# Nanobody variants against YugU

The target is the bacterial UPF0047 protein YugU.

Target sequence: MFKTFSLQTHRHDEMIDITDELNTWIQAQNIQEGVLFVHSLHTTAGITVNENADPDVQHDMLRRWEAIYPWEDSGDRHYEGNSAAHMKTSTIGVTQALLIQNGALVLGTWQGVYFCEFDGPRHRKFVAHIQAASS

Starting nanobody, numbered sequentially along the chain: QVQLVESGGGLVQPRGSLRLSCAASGFTISYGRVSWYRQAPGKEREMVSTIRMGDNEINYSDSVKGRFTISRDNAKNTVYLHMNSLKPEDTAVYYCNASFRGKSPWGQGTQVTVSS

Modelled complex:
């Protein structure tokens, strides 16, 4: 099971909760158990699992990632000037493997799946692949 | 040495049009990103439009989509913002911003005023 998802990002740095889109797709596939792989198709946007209850967590994460990887750095040579976004993306990763049980992602109470934009706004894509459990 | 200069702002009537220019010097805008931002009095700076030179991806904020068009002239090392159907809400200082090799220059801004 394979699907490409599209989304529009609206800020330079942004975390977008994609949990509901993924669960809706899992349910439409009638998959009860398995593994979902979710993968960003970009070198400047990544995917992570983190808290989805307090929006201040996203605020603090984005602020501190910017402190670690400031947008400007005089040593950067990349012509496009977005090396900070590449570093942030590599720090969080582009792929997550998530368990499916009872027709949904297995997530703790506070967990959501985030598409993380580090060089926006942009039209972005991510892909998901379900490997259903063998009986 | 790396510099952006905006021009083309002014006073315009509602439903009027303006063209803003962002001229680059000290670097070539053939790669990377050029963005237009605006800041109204008492408000935070907000994105208006972005053009990415490598694949020509263009983005607009919802508030200007359908009314504003971003374009480029590589020979003049310049990016334009064509503003049509202007509203009083579009009144702001307009800035351009780019990224080039660890630098992210901003222009000084150009004032756009849409009178009622």
């Amino acid at each position: 099971m394979f699907k490409t998802f599209s989304l529009q990002t609206h800020r330079h740095d942004e975390m977008i909760d994609i949990t509901d889109e993924l669960n809706t797709w899992i349910q439409a596939q009638n998959i009860q158990e398995g593994v979902l792989f979710v993968h960003s198709l970009h070198t400047t946007a990544g995917i992570t699992v983190n808290e989805n209850a307090d929006p201040d967590v996203q605020h603090d994460m984005l602020r501190r990632w910017e402190a670690i990887y400031p947008w400007e750095d005089s040593g950067d040579r990349h012509y496009e000037g977005n090396s900070a976004a590449h570093m942030k993306t590599s720090t969080i990763g582009v792929t997550q493997a998530l368990l499916i049980q009872n027709g949904a992602l297995v997530l703790g109470t506070w967990q959501g799946v985030y598409f993380c934009e580090f060089d926006g706004p942009r039209h972005r894509k991510f892909v998901a692949h379900i490997q259903a459990a063998s009986s | 040495q790396v510099q952006l200069v905006e021009s083309g702002g002014g006073l315009v009537q509602p439903r009027g049009s303006l063209r803003l220019s962002c001229a680059a010097s000290g670097f070539t805008i053939s790669y990377g990103r050029v963005s237009w931002y605006r800041q109204a009095p008492g408000k935070e700076r907000e994105m208006v439009s972005t053009i990415r030179m490598g694949d020509n991806e263009i983005n607009y904020s919802d508030s200007v989509k359908g009314r504003f068009t971003i374009s480029r002239d590589n020979a003049k090392n310049t990016v334009y913002l064509h503003m049509n159907s202007l509203k009083p809400e579009d009144t702001a200082v307009y800035y351009c911003n780019a990224s080039f090799r660890g630098k992210s220059p901003w222009g000084q801004g150009t004032q756009v005023t849409v009178s009622s």

All structures and binding effects here are computed, and experiments might tell a different story.

## 1. Gly102Pro

Gly102Pro severely compromises predicted affinity. In the starting design, our current lead, Gly102 of CDR3 makes a backbone-to-backbone hydrogen bond with target Asp73. Proline has no amide hydrogen and restricts the backbone, either of which could upset that pairing. The variant has no reliable docking, so the explanation is only an inference.

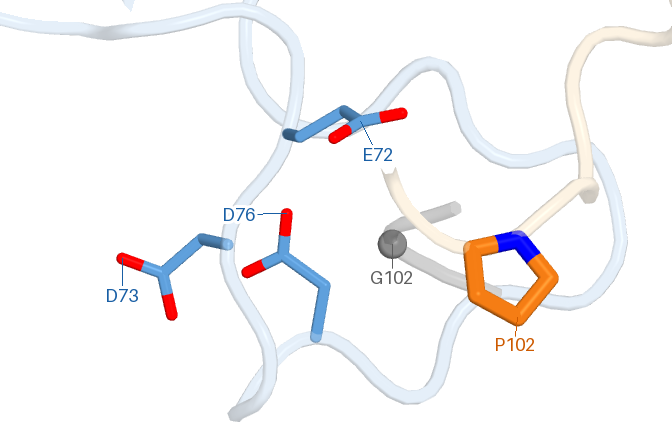
Gly102Pro overlaid on the earlier pose near target Glu72, Asp73 and Asp76, with the old residue in gray, the new in orange and target residues in blue. Throughout, dashed lines are the polar contacts of just the one model drawn; some don't hold up in repeat predictions, and the text doesn't count them.

## 2. Glu57Lys

In this binder, Glu57Lys sharply reduces predicted binding. Glu57, in CDR2, forms a salt bridge with target Arg122 and a hydrogen bond to the backbone of target His123. Lysine puts a positive charge beside the arginine, which may be why no convincing complex emerges.

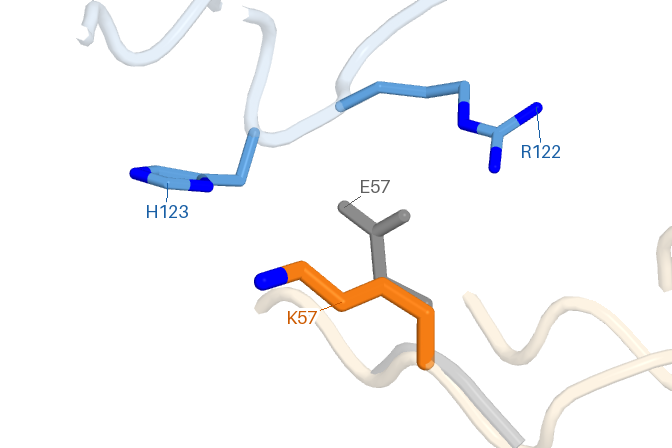
Glu57Lys overlaid on the earlier pose, with target Arg122 and His123.

## 3. Gly32Leu/Arg33Trp

The binder with Gly32Leu/Arg33Trp is predicted to bind far less avidly than the current lead. These CDR1 residues originally just graze the target, Gly32 at Glu80 and Arg33 at Trp71. The variant cannot be placed with confidence. Perhaps there is no room for the added bulk, but we cannot separate the two mutations.

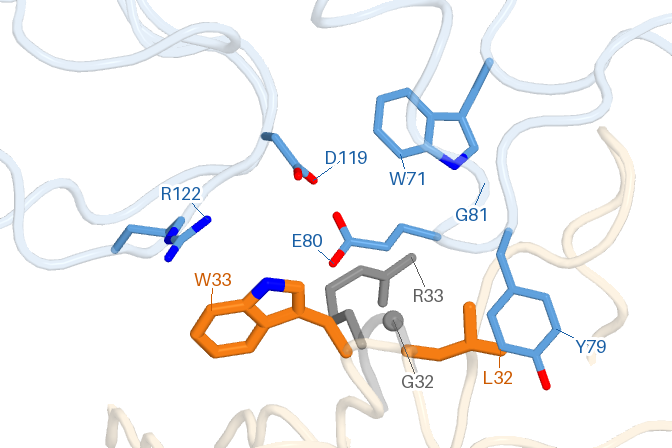
Gly32Leu/Arg33Trp overlaid on the earlier pose, with target Trp71, Tyr79, Glu80 and Asp119.

## 4. Gly102Glu

Given Gly102Glu, the variant is expected to fall far short of the current lead, and its binding mode is unresolved. Unlike proline, glutamate keeps the amide hydrogen, yet it brings a negative charge to the acidic loop around target Asp73. Taken together, the substitutions suggest that this backbone contact depends on glycine's small size or flexibility.

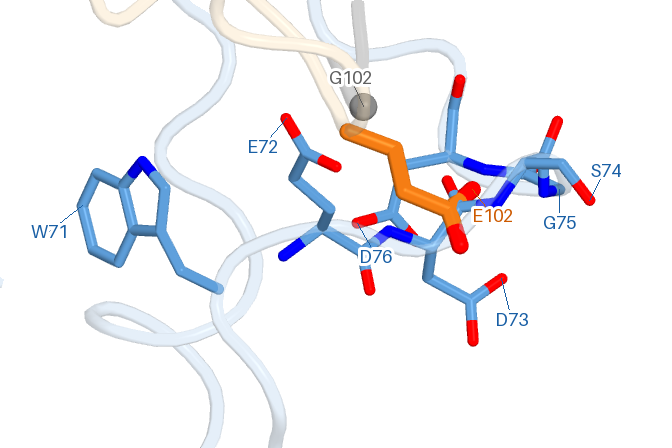
Gly102Glu overlaid on the earlier pose, beside the target loop from Trp71 to Asp76.

## 5. Asp55Trp

With Asp55Trp, the binder ranks far below the current lead in predicted binding. Asp55 of CDR2 forms a salt bridge with target Arg122, whereas the tryptophan variant finds no dependable pose. The charge is gone, but the large indole ring may simply be hard to accommodate.

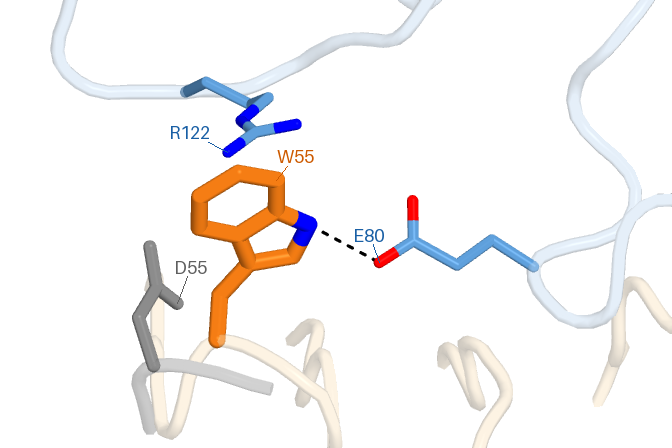
Asp55Trp with target Glu80 and Arg122.

## 6. Ser99Lys

Ser99Lys merits a look because it greatly impairs modelled binding. Ser99, in CDR3, hydrogen-bonds to target Trp71 and rests against target Gly81. Such a close approach probably suits a short polar side chain better than a long, charged one, though the variant gives no trustworthy complex to inspect.

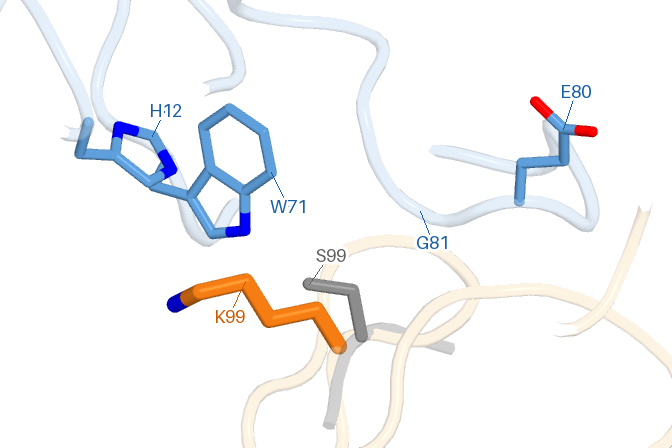
Ser99Lys with target His12, Trp71, Glu80 and Gly81.

## 7. Phe100Thr/Gly102Arg

Predicted affinity for Phe100Thr/Gly102Arg is badly compromised, and the docking becomes uncertain. Threonine removes the CDR3 ring that lies against target Tyr79, while arginine replaces the glycine paired with target Asp73. A positive charge might seem to suit that acidic loop, but the result is consistent with a need for glycine. Either mutation could be responsible.

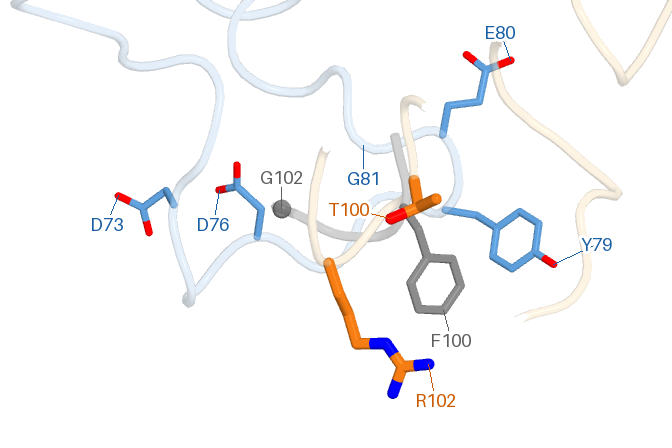
Phe100Thr/Gly102Arg with target Asp73, Asp76 and Tyr79.

## 8. Ser99Tyr

Ser99Tyr strongly reduces computed binding, leaving no credible pose. Tyrosine retains a hydroxyl but holds it much farther from the backbone than serine does. As with lysine, I suspect the space by target Trp71 and Gly81 is too tight.

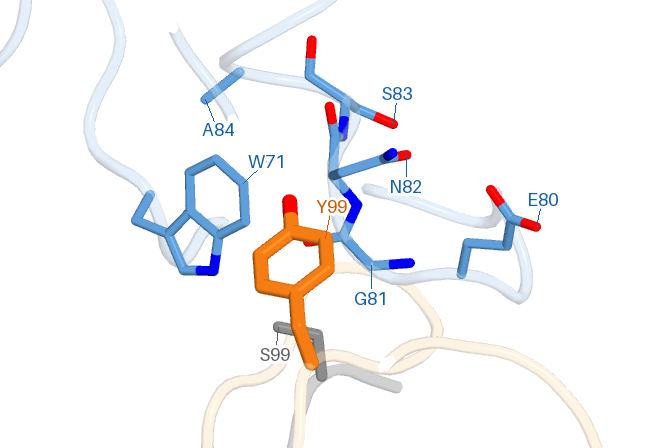
Ser99Tyr overlaid on the earlier pose, with target Trp71 and the stretch from Glu80 to Ala84.

## 9. Asp55Gln

The Asp55Gln binder should, by prediction, bind about as avidly as the current lead. Position 55 trades its salt bridge with target Arg122 for a hydrogen bond to target Glu80. Binder Glu57 also loses its hydrogen bond to the target's His123 backbone, and binder Asn59 loses those to Gln8 and the Pro121 backbone.

The charge at 55 therefore looks dispensable, which points to size or hydrophobicity as tryptophan's problem. The mutation is not kept.

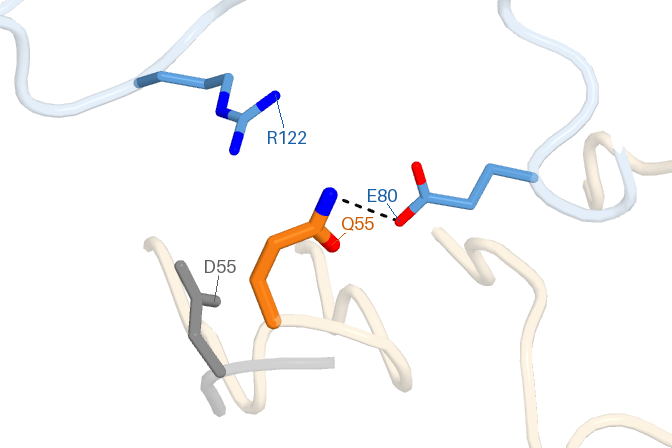
Asp55Gln with target Glu80 and Arg122.

## 10. Tyr31Glu

With Tyr31Glu, the variant is expected to roughly equal the current lead. Glutamate at this CDR1 position leans on target Tyr79 as tyrosine did, so the ring seems unnecessary. Elsewhere, binder Arg52 gains a hydrogen bond to the target's Pro121 backbone, and binder Ser99 swaps its packing against Gly81 for a hydrogen bond to that residue's backbone. The lead stays unchanged.

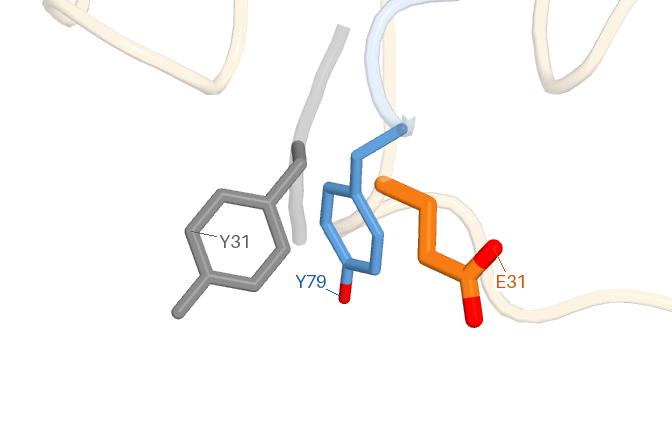
Tyr31Glu with target Tyr79.

## 11. Tyr31Phe/Arg52Pro

Tyr31Phe/Arg52Pro likely ranks far below the current lead as a binder, with no well-defined complex predicted. Phenylalanine keeps the ring that meets target Tyr79. Proline is more drastic, because Arg52 of CDR2 lies against target Asp119 and Arg122, and engages Asp119 through a salt bridge and a hydrogen bond to its backbone. Proline is my stronger suspect, although this pair does not isolate it.

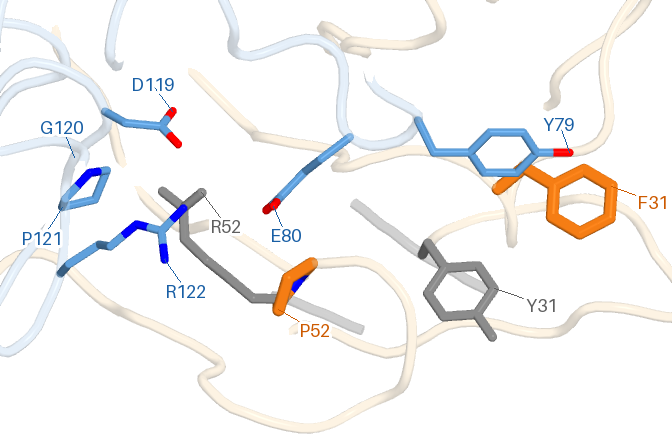
Tyr31Phe/Arg52Pro with target Tyr79, Glu80 and Asp119 through Arg122.

## 12. Arg52Gly

Arg52Gly is informative because it severely impairs predicted binding on its own. Glycine removes the packing against target Asp119 and Arg122 along with the charge, and no reliable placement remains. Position 52 appears to need a substantial side chain, though this variant cannot tell us whether it must be charged.

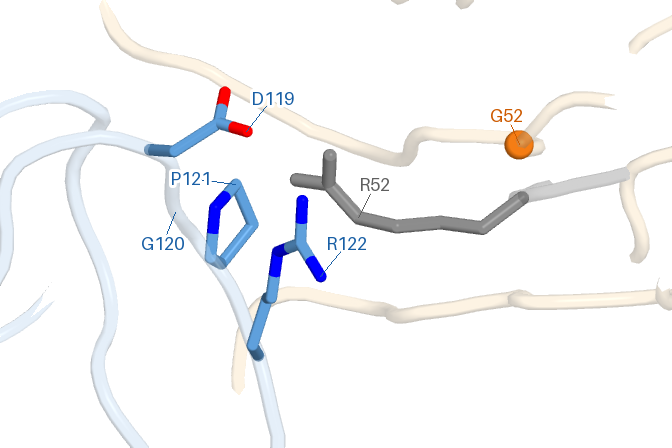
Arg52Gly with target Asp119, Gly120, Pro121 and Arg122.

## 13. Asn59Ser

Asn59Ser heavily compromises modelled affinity, and the pose is uncertain. Asn59 of CDR2 sits against target Pro121 and hydrogen-bonds to its backbone and to target Gln8. Serine may be too short to span these partners. The Asp55Gln variant lost those hydrogen bonds without a predicted penalty, however, so they cannot be the whole explanation.

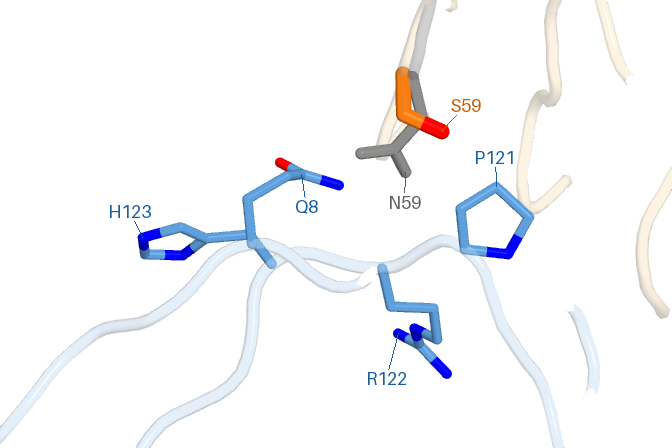
Asn59Ser overlaid on the earlier pose, with target Gln8 and Pro121 through His123.

## 14. Arg52Phe

In this binder, Arg52Phe greatly boosts predicted binding. The salt bridge and hydrogen bond to target Asp119 disappear, but the ring covers Asp119 and Arg122 and now reaches Pro121 as well. It also removes a positive charge that sat close to target Arg122.

My reading is that this site rewards surface coverage, which glycine and proline cannot supply, and that phenylalanine provides it without arginine's repulsion. This variant becomes the current lead.

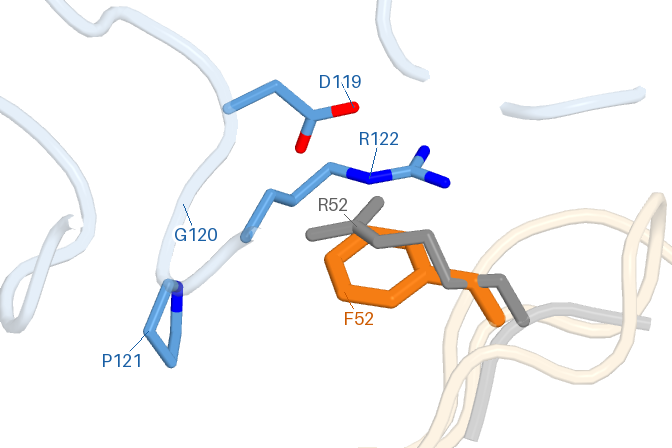
Arg52Phe with target Asp119, Gly120, Pro121 and Arg122.

## 15. Tyr31Gly/Thr50Leu

Adding Tyr31Gly/Thr50Leu should give more avid binding than the current lead, according to the prediction. Gly31 gives up tyrosine's packing and only skims target Tyr79 and Glu80. In CDR2, Thr50 scarcely reached target Pro121, whereas Leu50 settles against it.

Better hydrophobic contact with the proline ring is a plausible cause, and Tyr31Glu already suggested that the tyrosine is expendable. Still, neither mutation is tested alone. Both join Phe52 in the new lead.

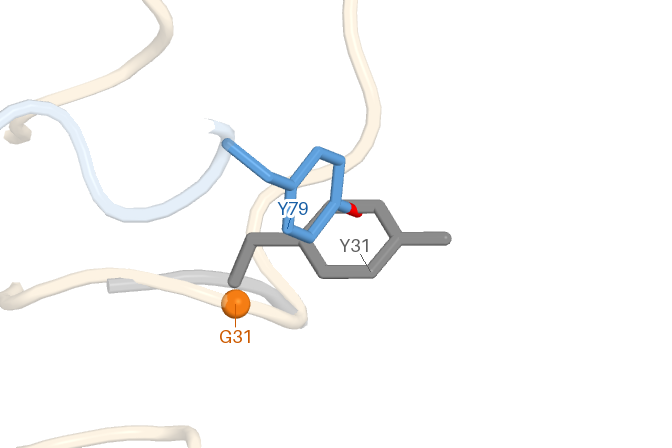
Tyr31Gly with target Tyr79.

## 16. Asn59Leu/Ser99Thr

Given Asn59Leu/Ser99Thr, the variant is expected to fall far short of the current lead. Leu59 lies against target Pro121 and Arg122 but cannot make asparagine's hydrogen bonds. Thr99 contacts target Trp71 and Gly81, and hydrogen-bonds to the Glu80 backbone instead of Trp71.

Elsewhere, binder Arg33 and Ser104 gain hydrogen bonds to target His12 and Trp71, respectively, while binder Phe52 loses its packing against Asp119 and Glu57 its packing against Arg122. The interface seems to shift unfavorably, but the contacts do not reveal which mutation drives this. Neither is kept.

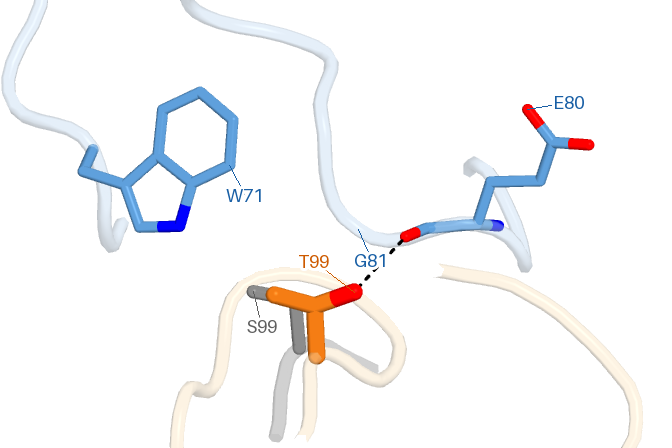
Ser99Thr with target Trp71, Glu80 and Gly81.

## The resulting design

The best design is variant 15, carrying Tyr31Gly/Thr50Leu/Arg52Phe. It is predicted to bind far better than the starting nanobody, with moderate confidence in the modelled interface.

Final sequence: QVQLVESGGGLVQPRGSLRLSCAASGFTISGGRVSWYRQAPGKEREMVSLIFMGDNEINYSDSVKGRFTISRDNAKNTVYLHMNSLKPEDTAVYYCNASFRGKSPWGQGTQVTVSS

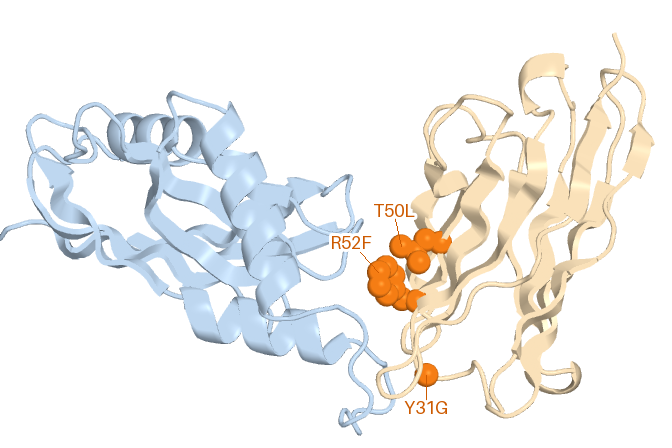
The whole final complex, with the target in pale blue, the binder in pale orange and the side chains that differ from the start as orange spheres.

## What YugU wants from a binder

Around target Asp119 to Arg122, the predictions favor nonpolar coverage with polar partners alongside. An aromatic ring at binder position 52 has the clearest support, while Leu50 and framework Met47 cover target Pro121. Binder Glu57 supplies an acid for Arg122, Asn59 an amide for Gln8 and the Pro121 backbone, and Arg33 a salt bridge to Asp119. Position 55 accepts either aspartate or glutamine.

Along target Trp71 to Gly81, they favor a close-fitting CDR3. That means a small hydroxyl side chain at 99 for Trp71, and glycine at 102 for the Asp73 backbone. The backbones of binder Arg101 and Ser104 bond to target His78 and Glu72, while Phe100 and Arg101 lie against Tyr79. Binder position 31 needs no aromatic ring.

The predictions argue against a positive charge at 57, tryptophan at 55, removing the side chain at 52, shortening Asn59, putting large residues at 99 and replacing Gly102. Bulky hydrophobic residues at 32 and 33 also fare poorly, at least when introduced together.